# Reading a Nanobody Interface on an HPt Domain-Containing Protein

The most distinctive feature of this binding site is a phenylalanine exposed on a helical surface otherwise rich in arginines and acidic residues. A binder must cover that greasy ring while also satisfying the charges around it. The target is an HPt domain-containing protein from unclassified Betaproteobacteria; domains of this family commonly relay phosphate groups in bacterial signalling. The binder is a nanobody, a single antibody domain that makes contact mainly through three loops, CDR1 to CDR3. Every structure and every verdict on binding below was computed, not measured in the laboratory.

Target sequence: MRMKIRLEVEPSLKELVPDFLENRRRDLERMRQALQAGDLAAIRDVGQNIRCFSRVYGFDDLTALGEEIRCAADECSTMRIVSLQGKLADYLSRVEIG

Starting nanobody sequence: EVQLQESGGGLVQAGGSLRLSCAASGSILSLSVVGWYRQAPGKQREVVAVIAFNGNTDYVDSVKGRFTISRDNAKNTVYLQMNSLKPEDTAVYYCNVHLLGYSGRQEWGKGTLVTVSS

Co-folded model of the target and the binder:
Amino acid sequence: MRMKIRLEVEPSLKELVPDFLENRRRDLERMRQALQAGDLAAIRDVGQNIRCFSRVYGFDDLTALGEEIRCAADECSTMRIVSLQGKLADYLSRVEIG
Amino acid sequence: EVQLQESGGGLVQAGGSLRLSCAASGSILSLSVVGWYRQAPGKQREVVAVIAFNGNTDYVDSVKGRFTISRDNAKNTVYLQMNSLKPEDTAVYYCNVHLLGYSGRQEWGKGTLVTVSS
Repeated sequence: MRMKIRLEVEPSLKELVPDFLENRRRDLERMRQALQAGDLAAIRDVGQNIRCFSRVYGFDDLTALGEEIRCAADECSTMRIVSLQGKLADYLSRVEIG
Repeated sequence: EVQLQESGGGLVQAGGSLRLSCAASGSILSLSVVGWYRQAPGKQREVVAVIAFNGNTDYVDSVKGRFTISRDNAKNTVYLQMNSLKPEDTAVYYCNVHLLGYSGRQEWGKGTLVTVSS
């Protein structure tokens, strides 16, 4: 049994969280496609998108992950990007709305 | 139905300022997350700033300290104050509203052109 990640969110934003998560899953798919294409600019954009939206919801883990993705793209660190793609996929597979 | 109306774009000298507005019909902005995006010619549309209806904000690093996103719930309007503009800020700026509920529904404005001359 995998441990689930329970997202705590301000009540005023709770109704938007399902839409937020769907958009993060779209970001993951965009990152996978960009990595296959070697498109570091697209990976950087994904990182910024994840960071900005996750921060306004107060999801610190995802905010940090988005920033790490942006930084890895800026550094042209393909090995780090592959690792971060796996971390993002794992995180999103384990989240539950608390 | 949600209708978004952007305004405030134009031509400005480097170092200048512009204020973009995104006005929505009804009270939809108070129940949403609003983002400003921009698209320069030949580039992908990128996020610039985001504001939730509770006032939480974030910015991409390239505009932090120069741009301020804000909302006026009484006017059902979101603003982007752009100071210290640079030629690289030249783009069509779009506002985007994520509607309440799970449906994948987003509404985009038609865009407003910002041109920053050197």

Numbering runs sequentially along each chain and does not follow an antibody scheme.

## The starting interface

The phenylalanine is target Phe53. In the starting model, binder Val33 (CDR1), Tyr37 (framework), Val50 (CDR2) and His98 (CDR3) all packed against it. Around this nonpolar center lay polar contacts. Binder Asp58 formed salt bridges with target Arg51 and Arg55, binder Asp61 paired with target Arg51 and Arg70, and binder Asn54 hydrogen-bonded to target Glu10. The side chain of binder Asn56 hydrogen-bonded to the backbone of target Val56. At the CDR3 edge, His98 also hydrogen-bonded to target Asn23, and Leu100 packed on target Glu15 and Leu16.

Each variant below is compared with the baseline, meaning the best design up to that point.

## Asp58Tyr

Checked in silico, Asp58Tyr looked like a severe binder downgrade, and the baseline kept Asp58. In CDR2, Asp58 had bridged target Arg51 and Arg55 and packed on Cys52 and Arg55. No reliable placement emerged for the tyrosine variant, so its own contacts cannot be read. A likely reason for the predicted loss is that tyrosine carries no negative charge to answer the two arginines.

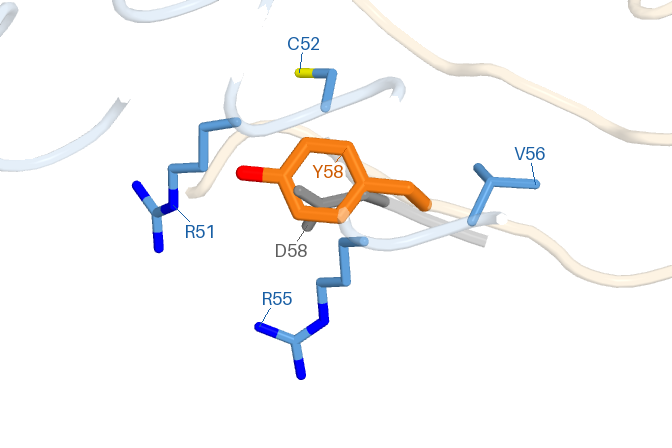
Asp58Tyr, with the old side chain in gray, the new one in orange and target residues Arg51, Cys52, Arg55 and Val56 in blue. In every panel, a dashed line is a polar contact in that particular model; only those that persist from model to model count as bonds in the text.

## Tyr102Leu

Think of Tyr102Leu as a neutral edit for predicted binding; the baseline was unchanged. Tyr102, in CDR3, made only slight contact with target Asp19, and leucine did the same. With so little resting on this side chain, losing the aromatic ring probably cost little.

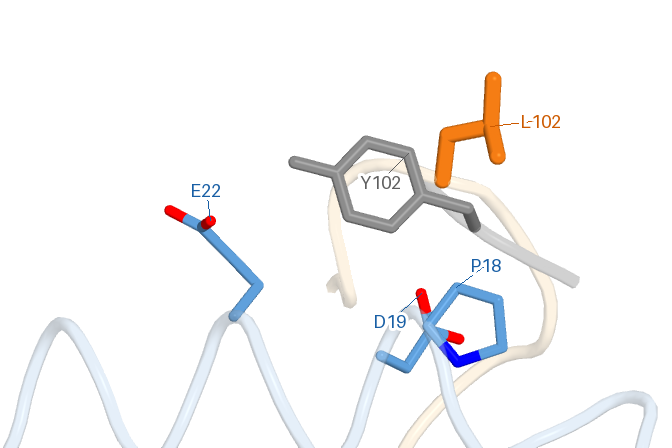
Tyr102Leu beside target residues Pro18, Asp19 and Glu22.

## His98Arg

The predicted call for His98Arg was that it does nothing to binding, so His98 stayed in the baseline. The histidine had hydrogen-bonded to target Asn23 and packed on target Phe53. Arginine gave up both contacts but formed a salt bridge with target Asp19. The new charge pairing may have roughly paid for what was lost.

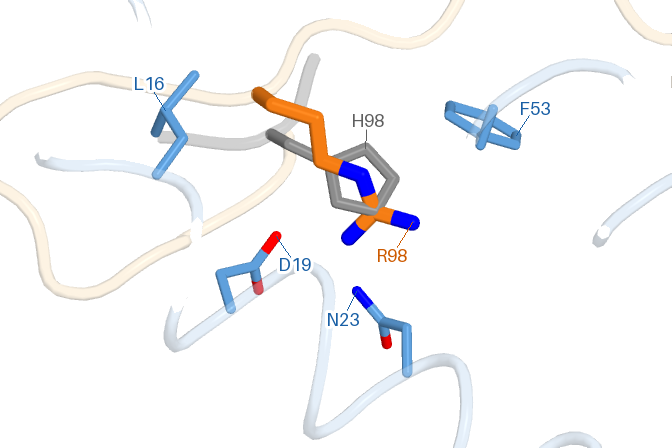
His98Arg beside target residues Leu16, Asp19, Asn23 and Phe53.

## Val33Ile

Given Val33Ile, predicted binding to the target dropped, and the baseline kept valine. Val33, in CDR1, had packed on target Phe53 and Tyr57. Isoleucine still packed on Phe53 but exchanged Tyr57 for Leu16. Both side chains are nonpolar, so the added bulk is the likelier problem.

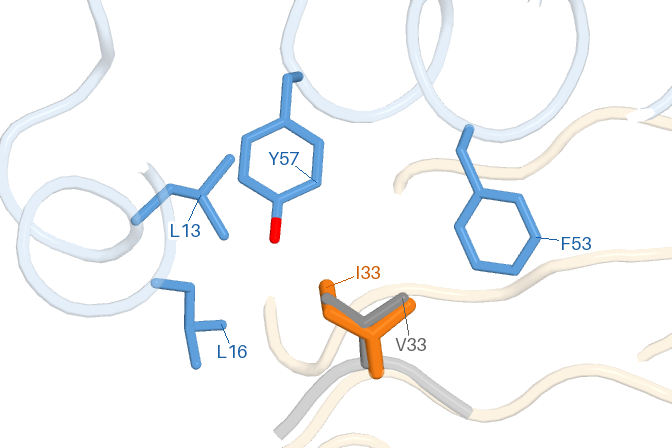
Val33Ile beside target residues Leu13, Leu16, Phe53 and Tyr57.

## Gln106Asn

Should the binder carry Gln106Asn, its affinity for the target was predicted to hold steady; the baseline did not change. Gln106, late in CDR3, lightly met target Asn23, and the shorter asparagine lightly met Asn23 and Arg26. Binder Val50 also gained packing on target Cys52. One small polar contact replaced another, which fits the flat result.

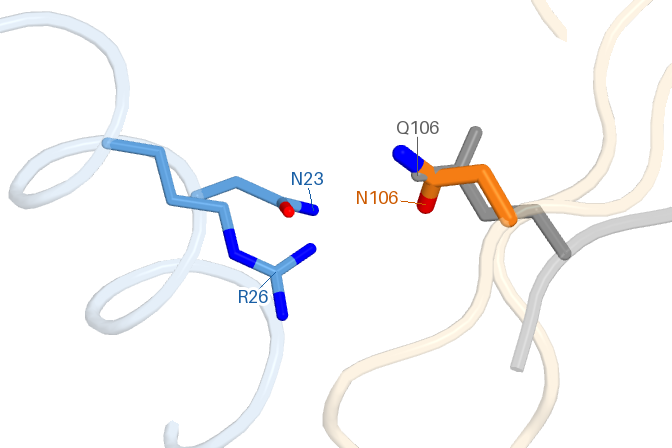
Gln106Asn beside target residues Asn23 and Arg26.

## Tyr102Asp

With Tyr102Asp applied, binding to the target was presumably much reduced, and the baseline kept Tyr102. The tyrosine had only grazed target Asp19, and the model of the aspartate variant was too uncertain to show what replaced that contact. Since uncharged leucine was tolerated here, the likely fault is the negative charge introduced near an acidic target residue.

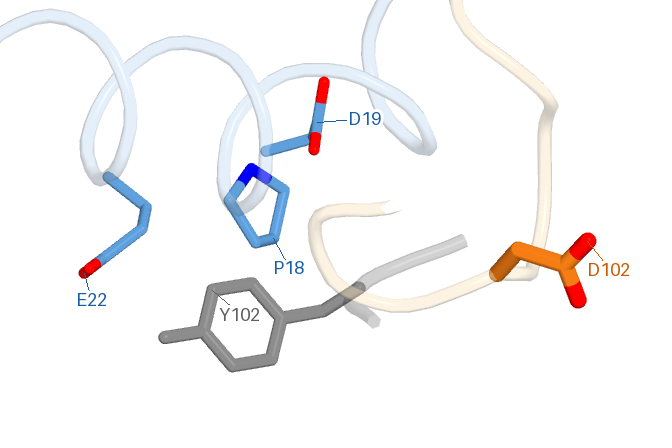
Tyr102Asp, with the variant laid onto the earlier design's pose, beside target residues Pro18, Asp19 and Glu22.

## Leu31Asn

Checked in silico, Leu31Asn looked like a binder upgrade, and it became part of the new baseline. Leu31, in CDR1, had lightly touched target Leu16; asparagine lightly touched Ser12 and Leu16. Elsewhere, binder Val50 gained packing on target Cys52 and binder Ala52 on target Val56, while binder Phe53 lost its close packing on target Ser12 and Leu13. With gains and losses mixed, the contacts do not settle the cause, though a polar side chain may suit this lightly covered spot better than a greasy one.

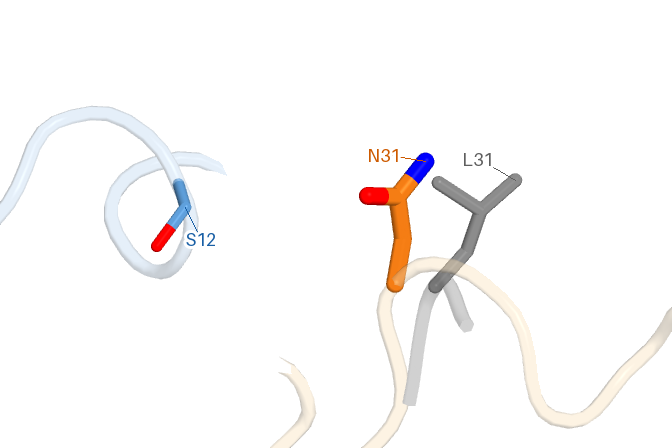
Leu31Asn beside target residue Ser12.

## Arg105Lys

Think of Arg105Lys as a neutral edit for predicted binding; the Asn31 baseline stood. Neither the CDR3 arginine nor its lysine replacement held a lasting contact with the target. The swap also preserved the positive charge, so little change would be expected.

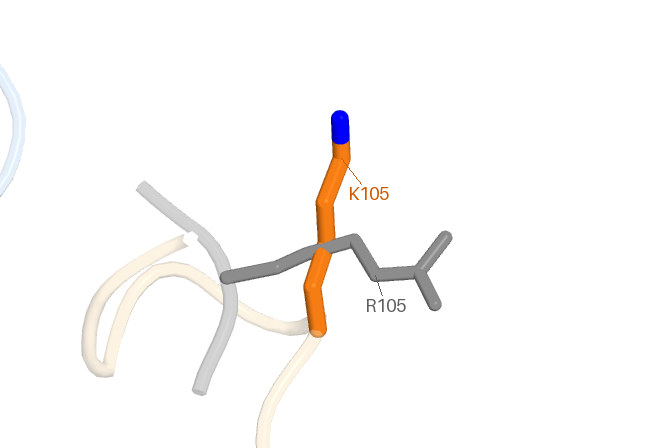
Arg105Lys, where no target residue lies close enough to be drawn.

## Asn56Asp

The predicted call for Asn56Asp was that it sharply reduces binding, so the baseline kept asparagine. In CDR2, the Asn56 side chain had hydrogen-bonded to the backbone of target Val56 and packed on that residue. The aspartate variant yielded no trustworthy pose. The two side chains are nearly the same size, so the swap of a neutral amide for a negative charge is the probable culprit.

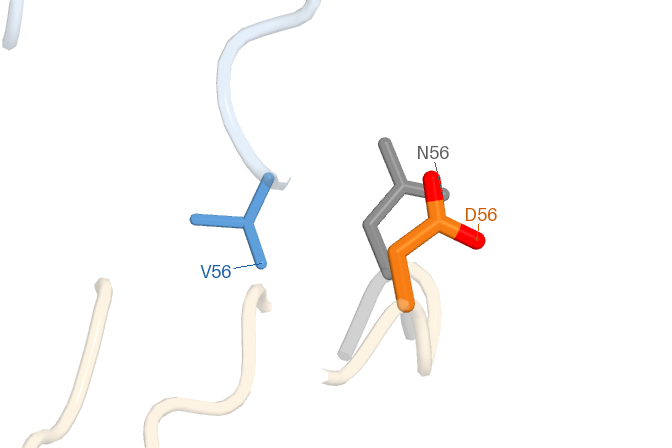
Asn56Asp beside target residue Val56.

## Ser103Asp

Given Ser103Asp, predicted binding to the target dropped, and Ser103 remained in the baseline. This CDR3 serine had brushed target Asp19; the aspartate kept no lasting contact with the target. Repulsion between like charges is a reasonable inference.

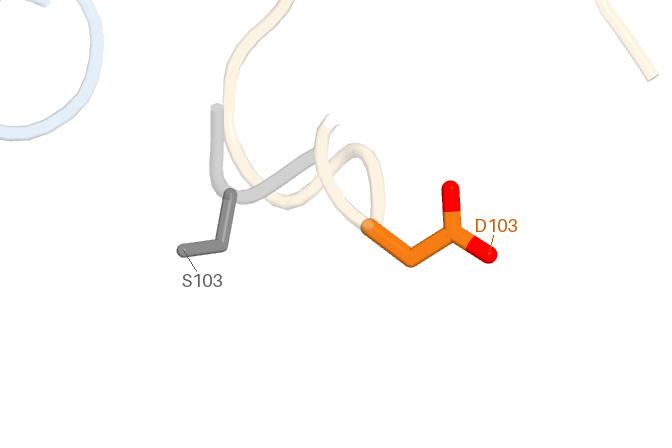
Ser103Asp, with the old binder laid onto the new pose and no target residue close enough to be drawn.

## Leu99Ser

Should the binder carry Leu99Ser, its affinity for the target was predicted to rise by a large margin. The mutation joined Leu31Asn in the new baseline. Leu99, in CDR3, had lightly touched target Leu16 and Asp19, whereas serine lightly touched only Leu16. Its neighbor His98 now hydrogen-bonded to target Asp19 as well as Asn23. The smaller, more polar side chain may have favored that added polar contact, although one hydrogen bond need not account for the whole gain.

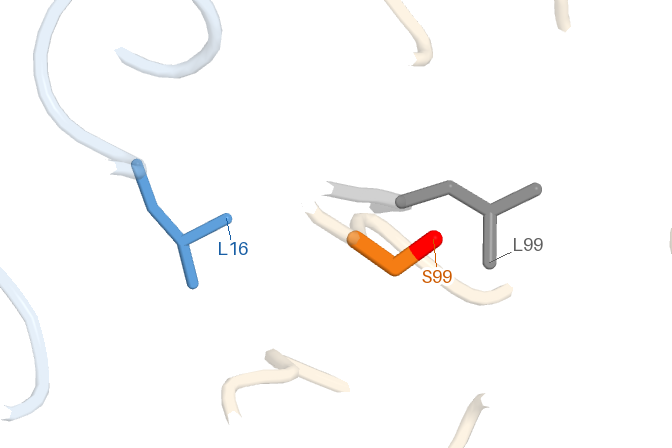
Leu99Ser beside target residue Leu16.

## Phe53Asp

With binder Phe53Asp applied, binding to the target was presumably much reduced, and the baseline kept the phenylalanine. This CDR2 residue, not to be confused with target Phe53, had lightly touched target Ser12 and Leu13. The variant's position could not be modelled with confidence. A charged side chain is probably a poor replacement for an aromatic one beside nonpolar Leu13.

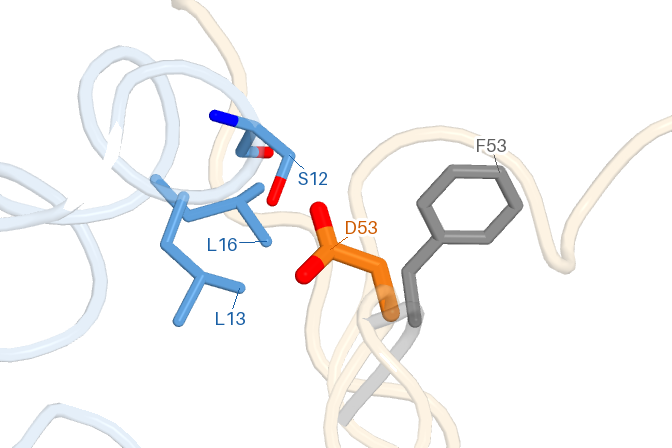
Binder Phe53Asp, with the variant laid onto the earlier design's pose, beside target residues Ser12, Leu13 and Leu16.

## Gln106Glu

Checked in silico, Gln106Glu looked like a wash, and the baseline kept glutamine. Gln106 had no lasting target contact in this baseline, while glutamate formed a salt bridge with target Arg26. Binder Ser103 also gained a hydrogen bond to target Asp19, and binder Arg105 a salt bridge with the same residue. The contacts do not explain why these apparent gains brought no predicted benefit.

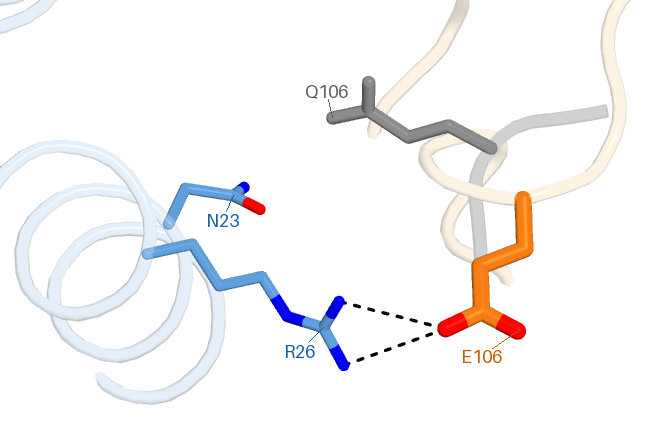
Gln106Glu beside target residues Asn23 and Arg26.

## Val33Met

Think of Val33Met as a marked downgrade to predicted binding; valine stayed in the baseline. Val33 still packed on target Phe53 and Tyr57, but the methionine variant had no dependable pose from which to read new contacts. Methionine is also nonpolar, so its greater length is the likelier difficulty.

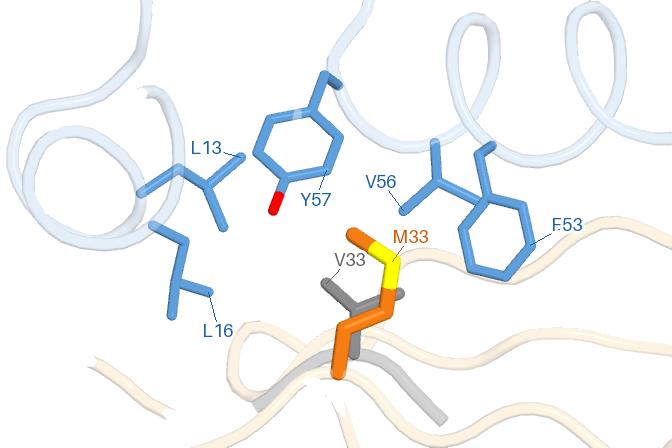
Val33Met beside target residues Leu13, Leu16, Phe53, Val56 and Tyr57.

## Asn56Asp on the Asn31 and Ser99 background

The predicted call for Asn56Asp, now tested alongside Ser99, was again that it greatly reduces binding, and the baseline kept Asn56. The asparagine side chain still hydrogen-bonded to the backbone of target Val56 and packed there, and the aspartate variant again lacked a convincing placement. The same inference holds: a negative charge appears unwelcome here.

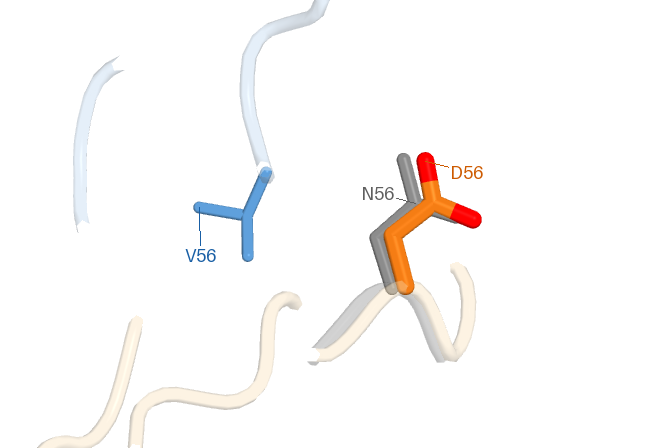
Asn56Asp on the later background, beside target residue Val56.

## Val33Arg

Given Val33Arg, predicted binding to the target dropped steeply, and the baseline again kept valine. Val33 had packed on target Phe53 and Tyr57, and the arginine variant gave no clear view of its replacement contacts. A long, charged side chain probably fits poorly where a compact nonpolar one had packed on aromatic rings.

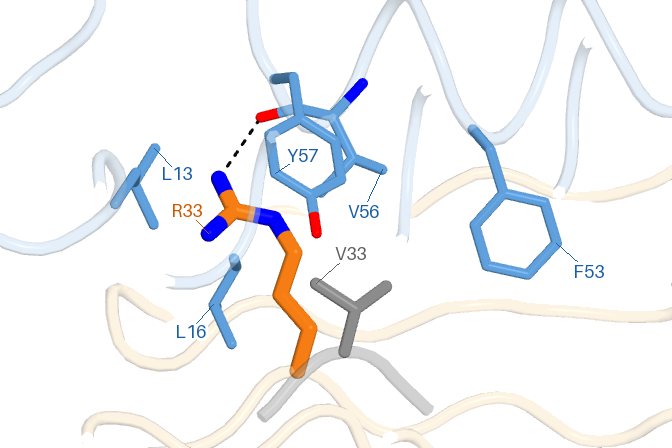
Val33Arg beside target residues Leu13, Leu16, Phe53, Val56 and Tyr57.

## The final design

The overall best design carried two mutations, Leu31Asn and Leu99Ser, and was predicted to bind far better than the starting nanobody.

Final nanobody sequence: EVQLQESGGGLVQAGGSLRLSCAASGSILSNSVVGWYRQAPGKQREVVAVIAFNGNTDYVDSVKGRFTISRDNAKNTVYLQMNSLKPEDTAVYYCNVHSLGYSGRQEWGKGTLVTVSS

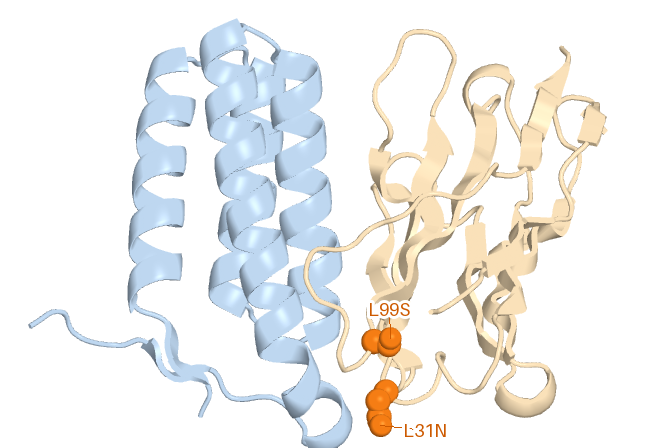
The whole final complex, with the target in pale blue, the binder in pale orange and the side chains that differ from the start as orange spheres.

## What this target wants from a binder

The predictions favor a compact nonpolar residue facing target Phe53 and Tyr57. Valine at binder position 33 outranked isoleucine, methionine and arginine, so added bulk is best avoided there, with or without charge. They also favor a negative charge at position 58, opposite target Arg51 and Arg55, though tyrosine was the only alternative tried. At position 56 they favor neutral asparagine, which reaches the backbone of target Val56; aspartate fared badly on both backgrounds. At position 53 they favor an aromatic side chain over aspartate, the only replacement tested.

Near target Asp19, the predictions advise against new acidic residues at binder positions 102 and 103. Leucine was tolerated at 102, as was arginine at 98. Positions 105 and 106 looked permissive to the few changes tried. At the lightly touching positions 31 and 99, small polar residues were favored over leucine, although the serine at 99 was tested only with Asn31 already present.

Binder Tyr37, Asn54, Asp61 and Leu100 also contact the target in the final model. They were never varied, so their importance remains an inference from the modelled structure.